Researcher: The target is a SWIM-type domain-containing protein: MPEVDDWRDALADDGELTPATTERILDAHGDRGQRAIEAASEGRVKQYNDFTVVVGHGDEYIVEAGSCNCEDAQYNLGPEESCWHALAAAIADRVGEVDHHDMFYSDVRDFV

The starting nanobody, numbered sequentially along the chain, is: EVQLVESGGGLVQAGGSLRLSCVASGIIDDLDFMAWYRQPPGNERDWVATITYGQTIYADSVKGRFTVSRDNAKNTLYLQMNSLEPEDTATYYCWDFKNNIWGQGTLVTVSS

Predicted structure:
């Protein structure tokens, strides 16, 4: 069984990051896993009414159903690999760390 | 540069169908990360649907009645609207995430 499936199921069952699932994520994804854990824990995965957005350092990325508009997802990663933005969304969703906004991203984009 | 032009709006009886088009000029890449919105007369803009890498998500109020599709060869995003109701009366807009640009809108009026 892929290690990726194991940690996603464990997170869904636990509803929180444990030391064991943290280690599985880091083993499977390395630096991308660490960035994803940090982003999810810091509330940088944001669900708007029209888009899910992951906030980086100065940039925002659209993530939906495991796909992302970032450069890694489009050009650098293979079909079985995930960028840290997609990993962050997967983690935040399962541990209840998604920052929900009752507004449209397309509305707030004009103010930034 | 990039422009979006919606068309296909008009007057239709309840239960009827319309197909809206959003023609994107100046876009070189595939039509990804786009959305449809609508603004009923005298009301705030509502989200209708989002498309990312060929996956679509719909507002609950239109799910099962509206379908988004695209023809990248024609640089056109479509909104097929079936089983129209008076509550669907609105100006419909498409929005492009990559360029943060809106079309000018096309009016749909659904009579009871």

Modeller: The complexes discussed here are computer models, and every binding outcome is a prediction drawn from them rather than a measurement.

Researcher: Take the starting nanobody as the template, the design to beat. Is predicted binding up, down or flat after F33->D/W95->F/F97->Y?

Modeller: Down, by prediction. CDR1 trades an aromatic ring for a negative charge, while CDR3 gets a smaller ring at 95 and a hydroxyl at 97. Neither this design nor the template settles into a reliable pose, so contacts can't explain the drop. The template stays.

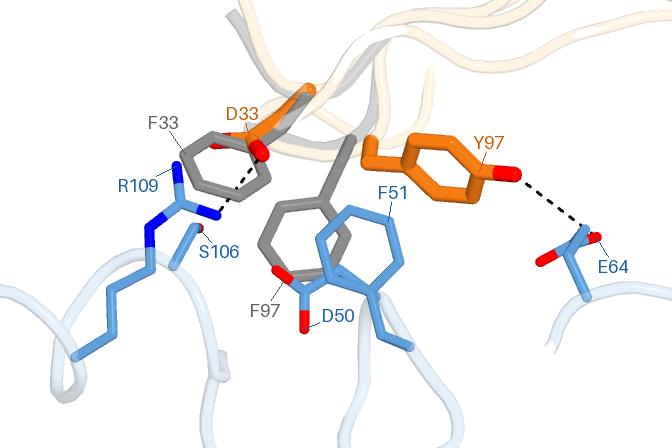
Binder substitutions F97->Y and F33->D near target D50, F51 and R109, with the old binder overlaid on the new pose, old side chains gray, new ones orange and target residues blue. Only one of the repeated predictions is pictured each time, with dashes for its possible hydrogen bonds; only those that persist from model to model count as bonds in the text.

Researcher: Imagine a design that differs from the template only by F33->H/Y53->F/F97->W. How does its predicted affinity compare?

Modeller: It is predicted to be lower. All three positions keep a ring: more polar in CDR1, stripped of its hydroxyl in CDR2 and larger in CDR3. The placement remains uncertain, and no one substitution can be blamed.

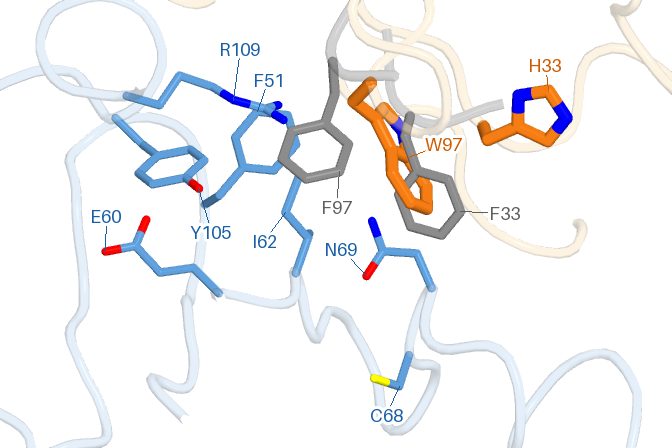
Binder substitutions F97->W and F33->H, with target F51, I62, N69 and R109.

Researcher: Would the A35->G design be expected to bind less well than the template?

Modeller: Yes, less well in the model. This removes a single methyl group at the end of CDR1. Glycine offers less surface for packing and loosens the backbone, and either could matter, though there is no dependable pose to check that against.

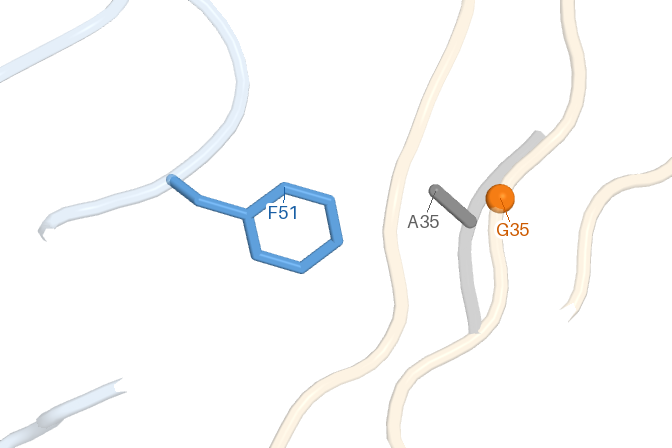
Binder substitution A35->G, with target F51.

Researcher: Does T50->N make this a better binder in the predictions?

Modeller: No, predicted binding is about the same. At the start of CDR2, a small hydroxyl-bearing side chain gives way to an amide. Both can form hydrogen bonds, which may make the exchange tolerable, but the pose is still unresolved. The template keeps T50.

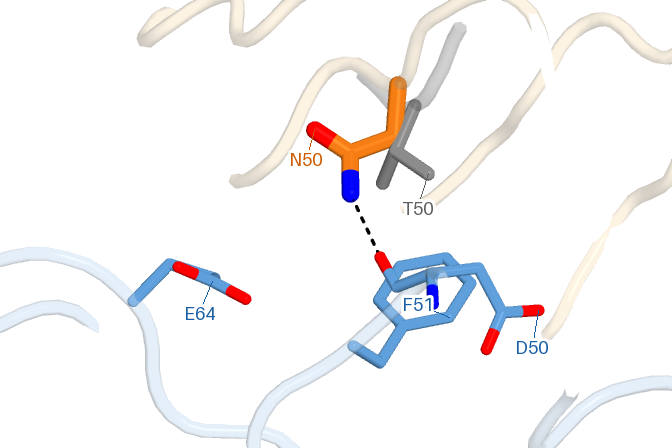
Binder substitution T50->N, with target D50, F51 and E64.

Researcher: What about F33->R/I57->V/K98->Y: is modelled binding up, down or flat?

Modeller: Modelled binding goes down. A positive charge appears in CDR1 and another disappears from CDR3, while CDR2's I57 is shortened by one carbon. With no trustworthy contacts, I can't separate those effects.

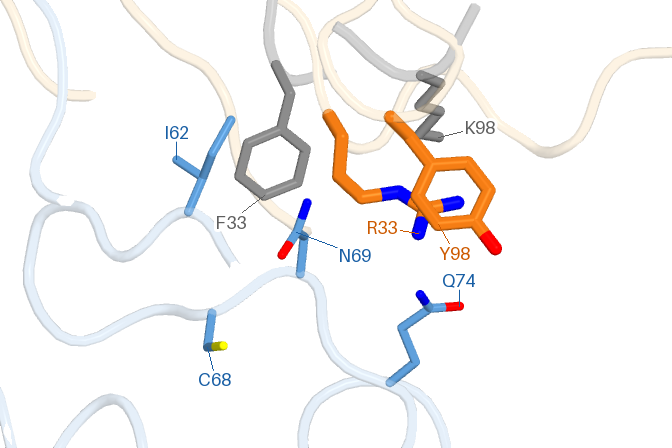
Binder substitutions F33->R and K98->Y, with target I62, C68, N69 and Q74.

Researcher: Suppose the only differences from the template are T50->R/Y53->F/K98->Y. Where does the computed affinity fall?

Modeller: Computed affinity is below the template's. CDR2 gains a long, charged side chain and loses a hydroxyl, and CDR3 again swaps lysine for tyrosine. Y53->F and K98->Y have each now appeared in two losing designs, but always in company, so either could be harmless.

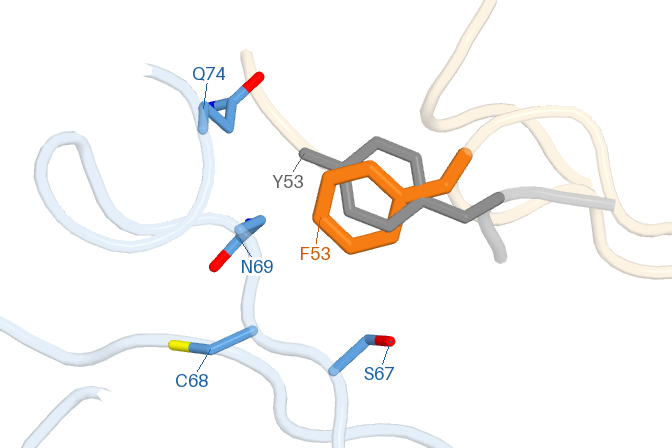
Binder substitution Y53->F, with target S67, C68, N69 and Q74.

Researcher: Is the F97->I design predicted to bind more weakly than the template?

Modeller: Yes, the prediction is weaker binding. This CDR3 position stays hydrophobic, but a flat ring becomes a branched chain. That suggests greasiness alone isn't enough here, although the model gives no firm contacts to show what is missing.

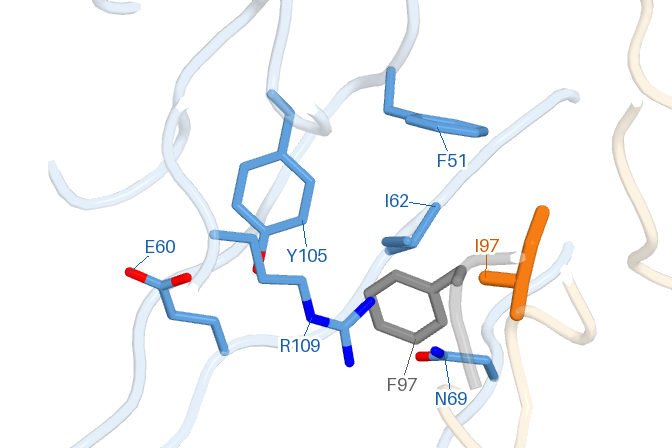
Binder substitution F97->I, with target F51, I62, Y105 and R109.

Researcher: Should we expect a better binder from F97->W/K98->W/N100->E?

Modeller: No, the model expects a worse one. CDR3 takes on two bulky rings and becomes more negative. Large aromatics can bury a lot of surface when they find a matching hollow, but no convincing arrangement emerges here.

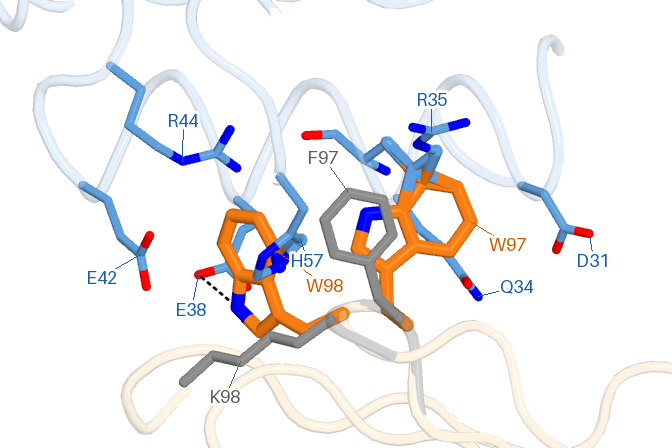
Binder substitutions F97->W and K98->W near target D31, Q34, R35 and E38, with the old binder overlaid on the new pose.

Researcher: With F33->H alone, does predicted binding rise, fall or hold?

Modeller: It is predicted to fall. This isolates one substitution from the earlier F33->H/Y53->F/F97->W design and shows that the polar ring in CDR1 is a setback by itself. The pose is too uncertain to say why.

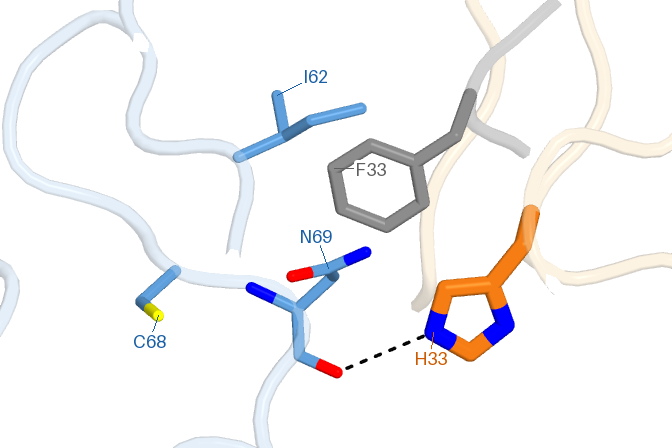
Binder substitution F33->H, with target I62, C68 and N69.

Researcher: Picture the template with just F33->L/Q55->I/W95->R. How would the modelled affinities compare?

Modeller: The new design has the lower modelled affinity. CDR1 loses a ring, CDR2 exchanges an amide for a hydrophobic branch, and the large indole at the base of CDR3 becomes a charged chain. Again, no reliable interface tells us which matters.

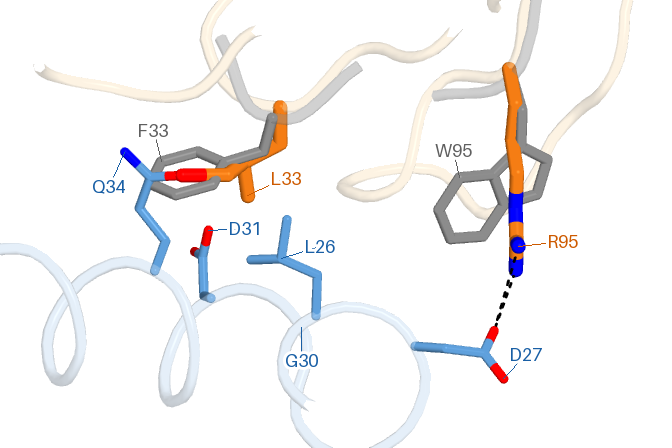
Binder substitutions W95->R and F33->L near target L26, D27, D31 and Q34, with the old binder overlaid on the new pose.

Researcher: Would I57->S/F97->Y/K98->R bind less well than the template, according to the model?

Modeller: Yes, it is predicted to bind less well. The two CDR3 substitutions are conservative, keeping a ring and a positive charge, while position 57 in CDR2 becomes small and polar. The cause is unresolved, and the starting nanobody remains the template.

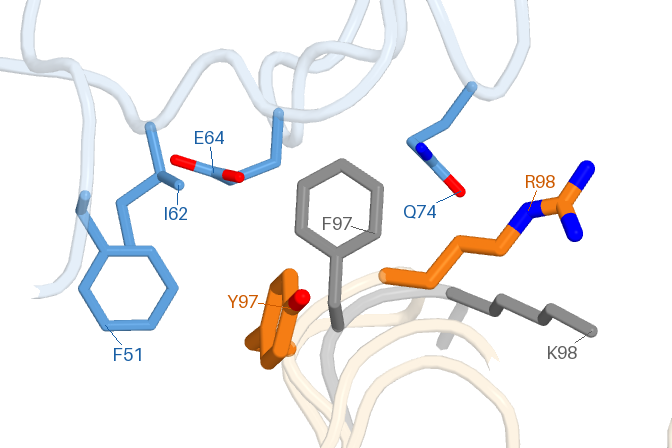
Binder substitutions F97->Y and K98->R near target F51, I62, E64 and Q74, with the old binder overlaid on the new pose.

Researcher: Does G54->D improve the binder's predicted affinity?

Modeller: Yes, predicted affinity improves, and the complex now has a credible pose. Glycine has no side chain to offer, whereas D54 in CDR2 forms a hydrogen bond with S67, in a target loop. A carboxylate is a good acceptor for a serine hydroxyl, so this may help anchor CDR2. Replacing glycine could also restrain the binder's loop. G54->D is carried forward, and this design becomes the template.

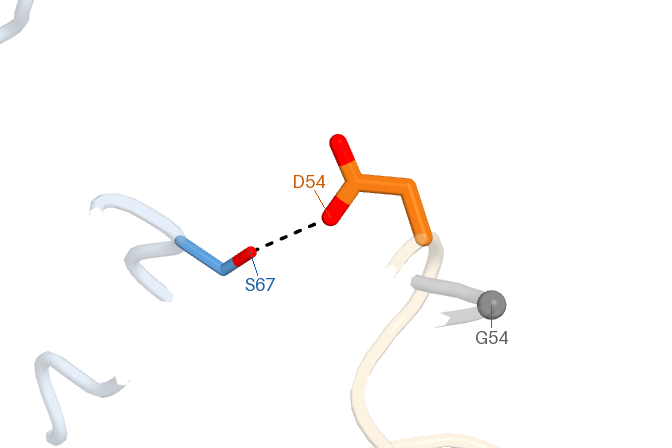
Binder substitution G54->D near target S67, with the old binder overlaid on the new pose.

Researcher: From that template, is computed binding up, down or flat after T52->L?

Modeller: Computed binding is down. In the template, the binder's T52 in CDR2 rests against target S67 and hydrogen-bonds to it. Leucine is larger and has no hydroxyl, so it may fit poorly beside that polar loop. The design loses its defined pose, which leaves me unable to tell crowding from the missing bond. T52 stays.

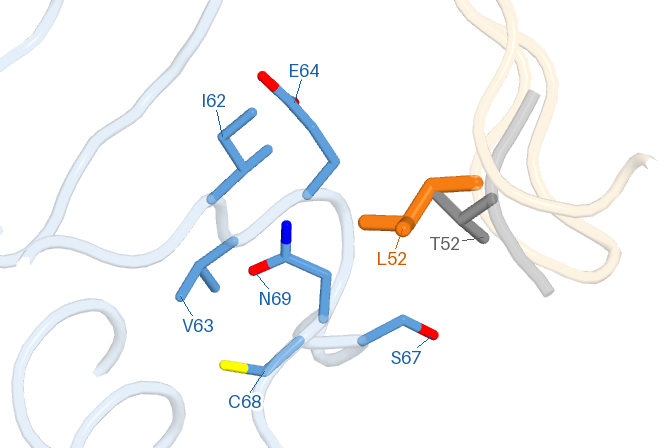
Binder substitution T52->L, with target I62, E64, S67 and N69.

Researcher: Consider a version that differs from the template by T52->L/I57->R/F97->N. Is its expected affinity higher, lower or comparable?

Modeller: Its expected affinity is lower. In the template, binder I57 only grazes target E64 and A65. Binder F97 lies against target I62, N69, Y105 and R109, with a backbone hydrogen bond to R109. The new design can't be placed reliably. Since T52->L is unfavorable alone, this says little about the other two substitutions.

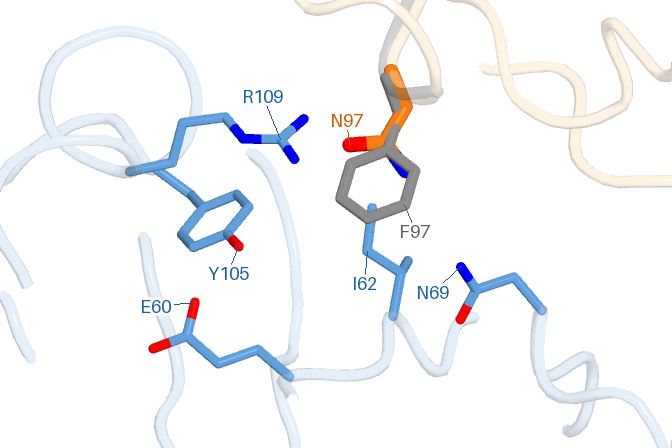
Binder substitution F97->N near target I62, N69, Y105 and R109, with the variant overlaid on the earlier design's pose.

Researcher: Would the model have F33->Y binding less well than the template?

Modeller: Yes, far less well by prediction. The template's F33 nestles against target I62, S67, C68 and N69. Tyrosine adds only a hydroxyl, yet the pose is no longer dependable. My inference is that the ring already sits in tight quarters, with no room or bonding partner for an extra polar group.

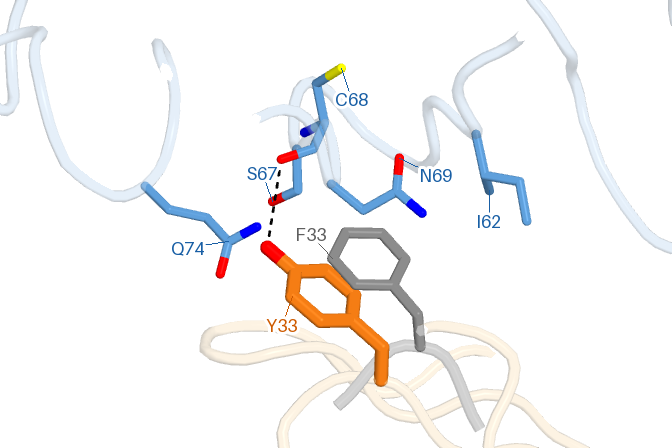
Binder substitution F33->Y, with target I62, S67, C68 and N69.

Researcher: Is F33->V/Y53->R/F97->V predicted to make a better binder?

Modeller: No, it is predicted to make a much worse one. Three rings go at once. In the template, F33 and F97 both touch target I62 and N69, while Y53 leans on target S67 and Q74. Two short branched chains and an arginine may fail to replace that packing, but without a settled pose I can't apportion the loss. The G54->D design remains the template.

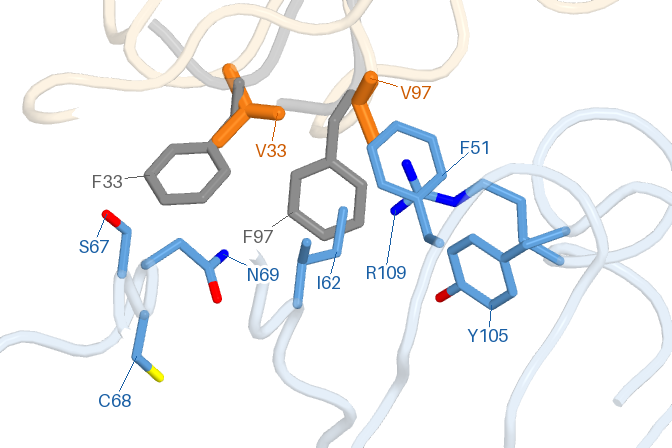
Binder substitutions F97->V and F33->V near target F51, I62, N69 and R109, with the variant overlaid on the earlier design's pose.

Researcher: Up, down or flat: predicted binding after F33->G/I57->R/F97->N?

Modeller: Up, by a large predicted margin. Where I57 hardly reached the target, R57 forms a salt bridge with target E64 and a hydrogen bond to the backbone of target D50. Its long, positive side chain suits that acidic patch. N97 touches fewer residues than phenylalanine did, but keeps the contact with target I62 and the backbone bond to R109, and adds another hydrogen bond to R109.

G33 only brushes target F51 and I62, and its neighbors rearrange. Binder D32 now packs against target I62 and N69 and hydrogen-bonds to N69, while binder T52 and Y53 leave target S67. Removing the ring may make room for this closer polar fit.

I57->R and F97->N also appeared in the losing design that had T52->L and kept F33, so their context matters. None of the three substitutions is isolated, and all pass into the new template together.

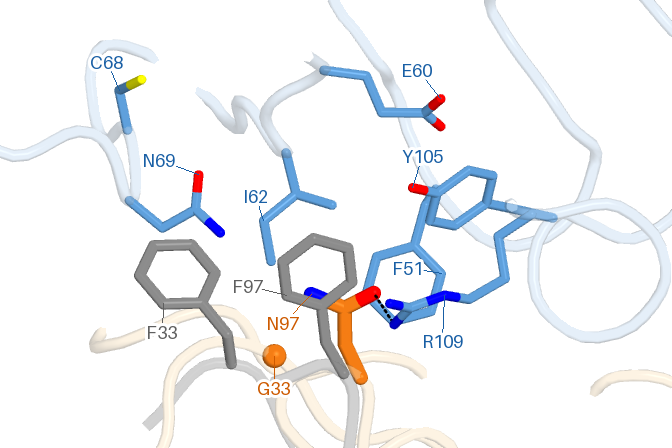
Binder substitutions F97->N and F33->G, with target F51, I62, N69 and R109.

Researcher: Imagine changing that template only by R57->K/W95->F/N100->D. How does the predicted affinity compare?

Modeller: Predicted affinity is far lower, and the pose becomes unreliable. Lysine keeps the charge but lacks arginine's broad hydrogen-bonding head, so it may not engage target E64 and D50 together. Binder W95 spans target F51, Y105, S106 and R109, a surface that phenylalanine would probably cover less fully. Binder N100 rests on target R109, and although aspartate looks complementary, it doesn't rescue this combination. The loss can't be pinned on one substitution, and none is kept.

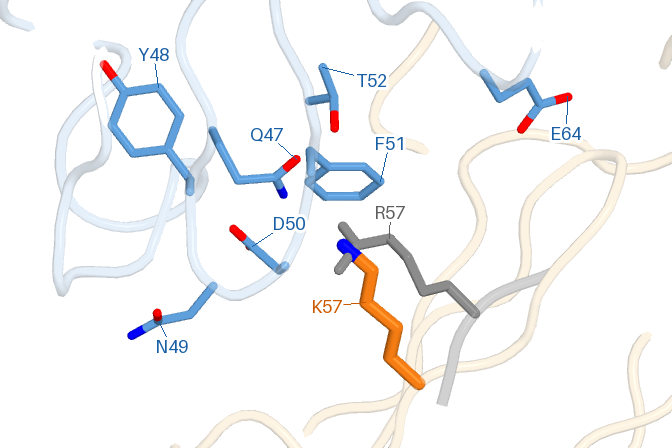
Binder substitution R57->K, with target N49, D50, F51 and E64.

Researcher: Which design comes out best overall?

Modeller: The one carrying F33->G/G54->D/I57->R/F97->N. It is predicted to bind far better than the starting nanobody, with moderate confidence in the interface.

Its sequence is: EVQLVESGGGLVQAGGSLRLSCVASGIIDDLDGMAWYRQPPGNERDWVATITYDQTRYADSVKGRFTVSRDNAKNTLYLQMNSLEPEDTATYYCWDNKNNIWGQGTLVTVSS

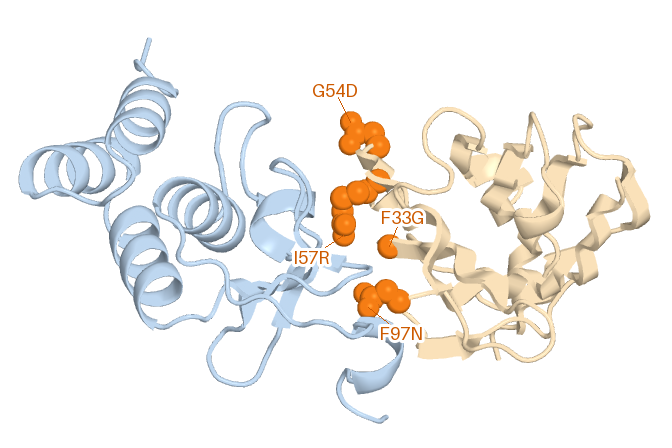
The whole final complex, with the target pale blue, the binder pale orange and the side chains that differ from the start as orange spheres.

Researcher: What does this target want from a binder?

Modeller: The predictions favor a compact hydrophobic center surrounded by well-matched polar groups. Target F51 and I62, both on strands, form that center. Binder W95 lays a large ring across F51 and the helical Y105 and S106. Small residues, A35 and T50, also meet F51, while D32, T52 and N97 touch I62.

Around it, the models favor arginine at binder position 57 for target E64 and the D50 backbone, and a small amide at 97 for target R109. In CDR1, the short acids D30 and D32 hydrogen-bond to target Y75 and N69, and Y53 in CDR2 packs against target N69 and Q74. D54 brings the one isolated predicted gain, though its bond to S67 is not among the final design's main contacts.

The framework contributes too, though it is never varied. Binder Y37 hydrogen-bonds to target D50 and S106, and R45 forms a salt bridge with target D107. Binder W47 covers target N49, D50 and F104, and W102 rests on target S106.

The clearest things to avoid, each unfavorable alone in the predictions, are tyrosine or histidine at 33, glycine at 35, leucine at 52 and isoleucine at 97. Every design that replaces W95 also fares worse, though always alongside other substitutions. The predictions favor keeping G33, R57 and N97 as a set, with D54 and T52 in place.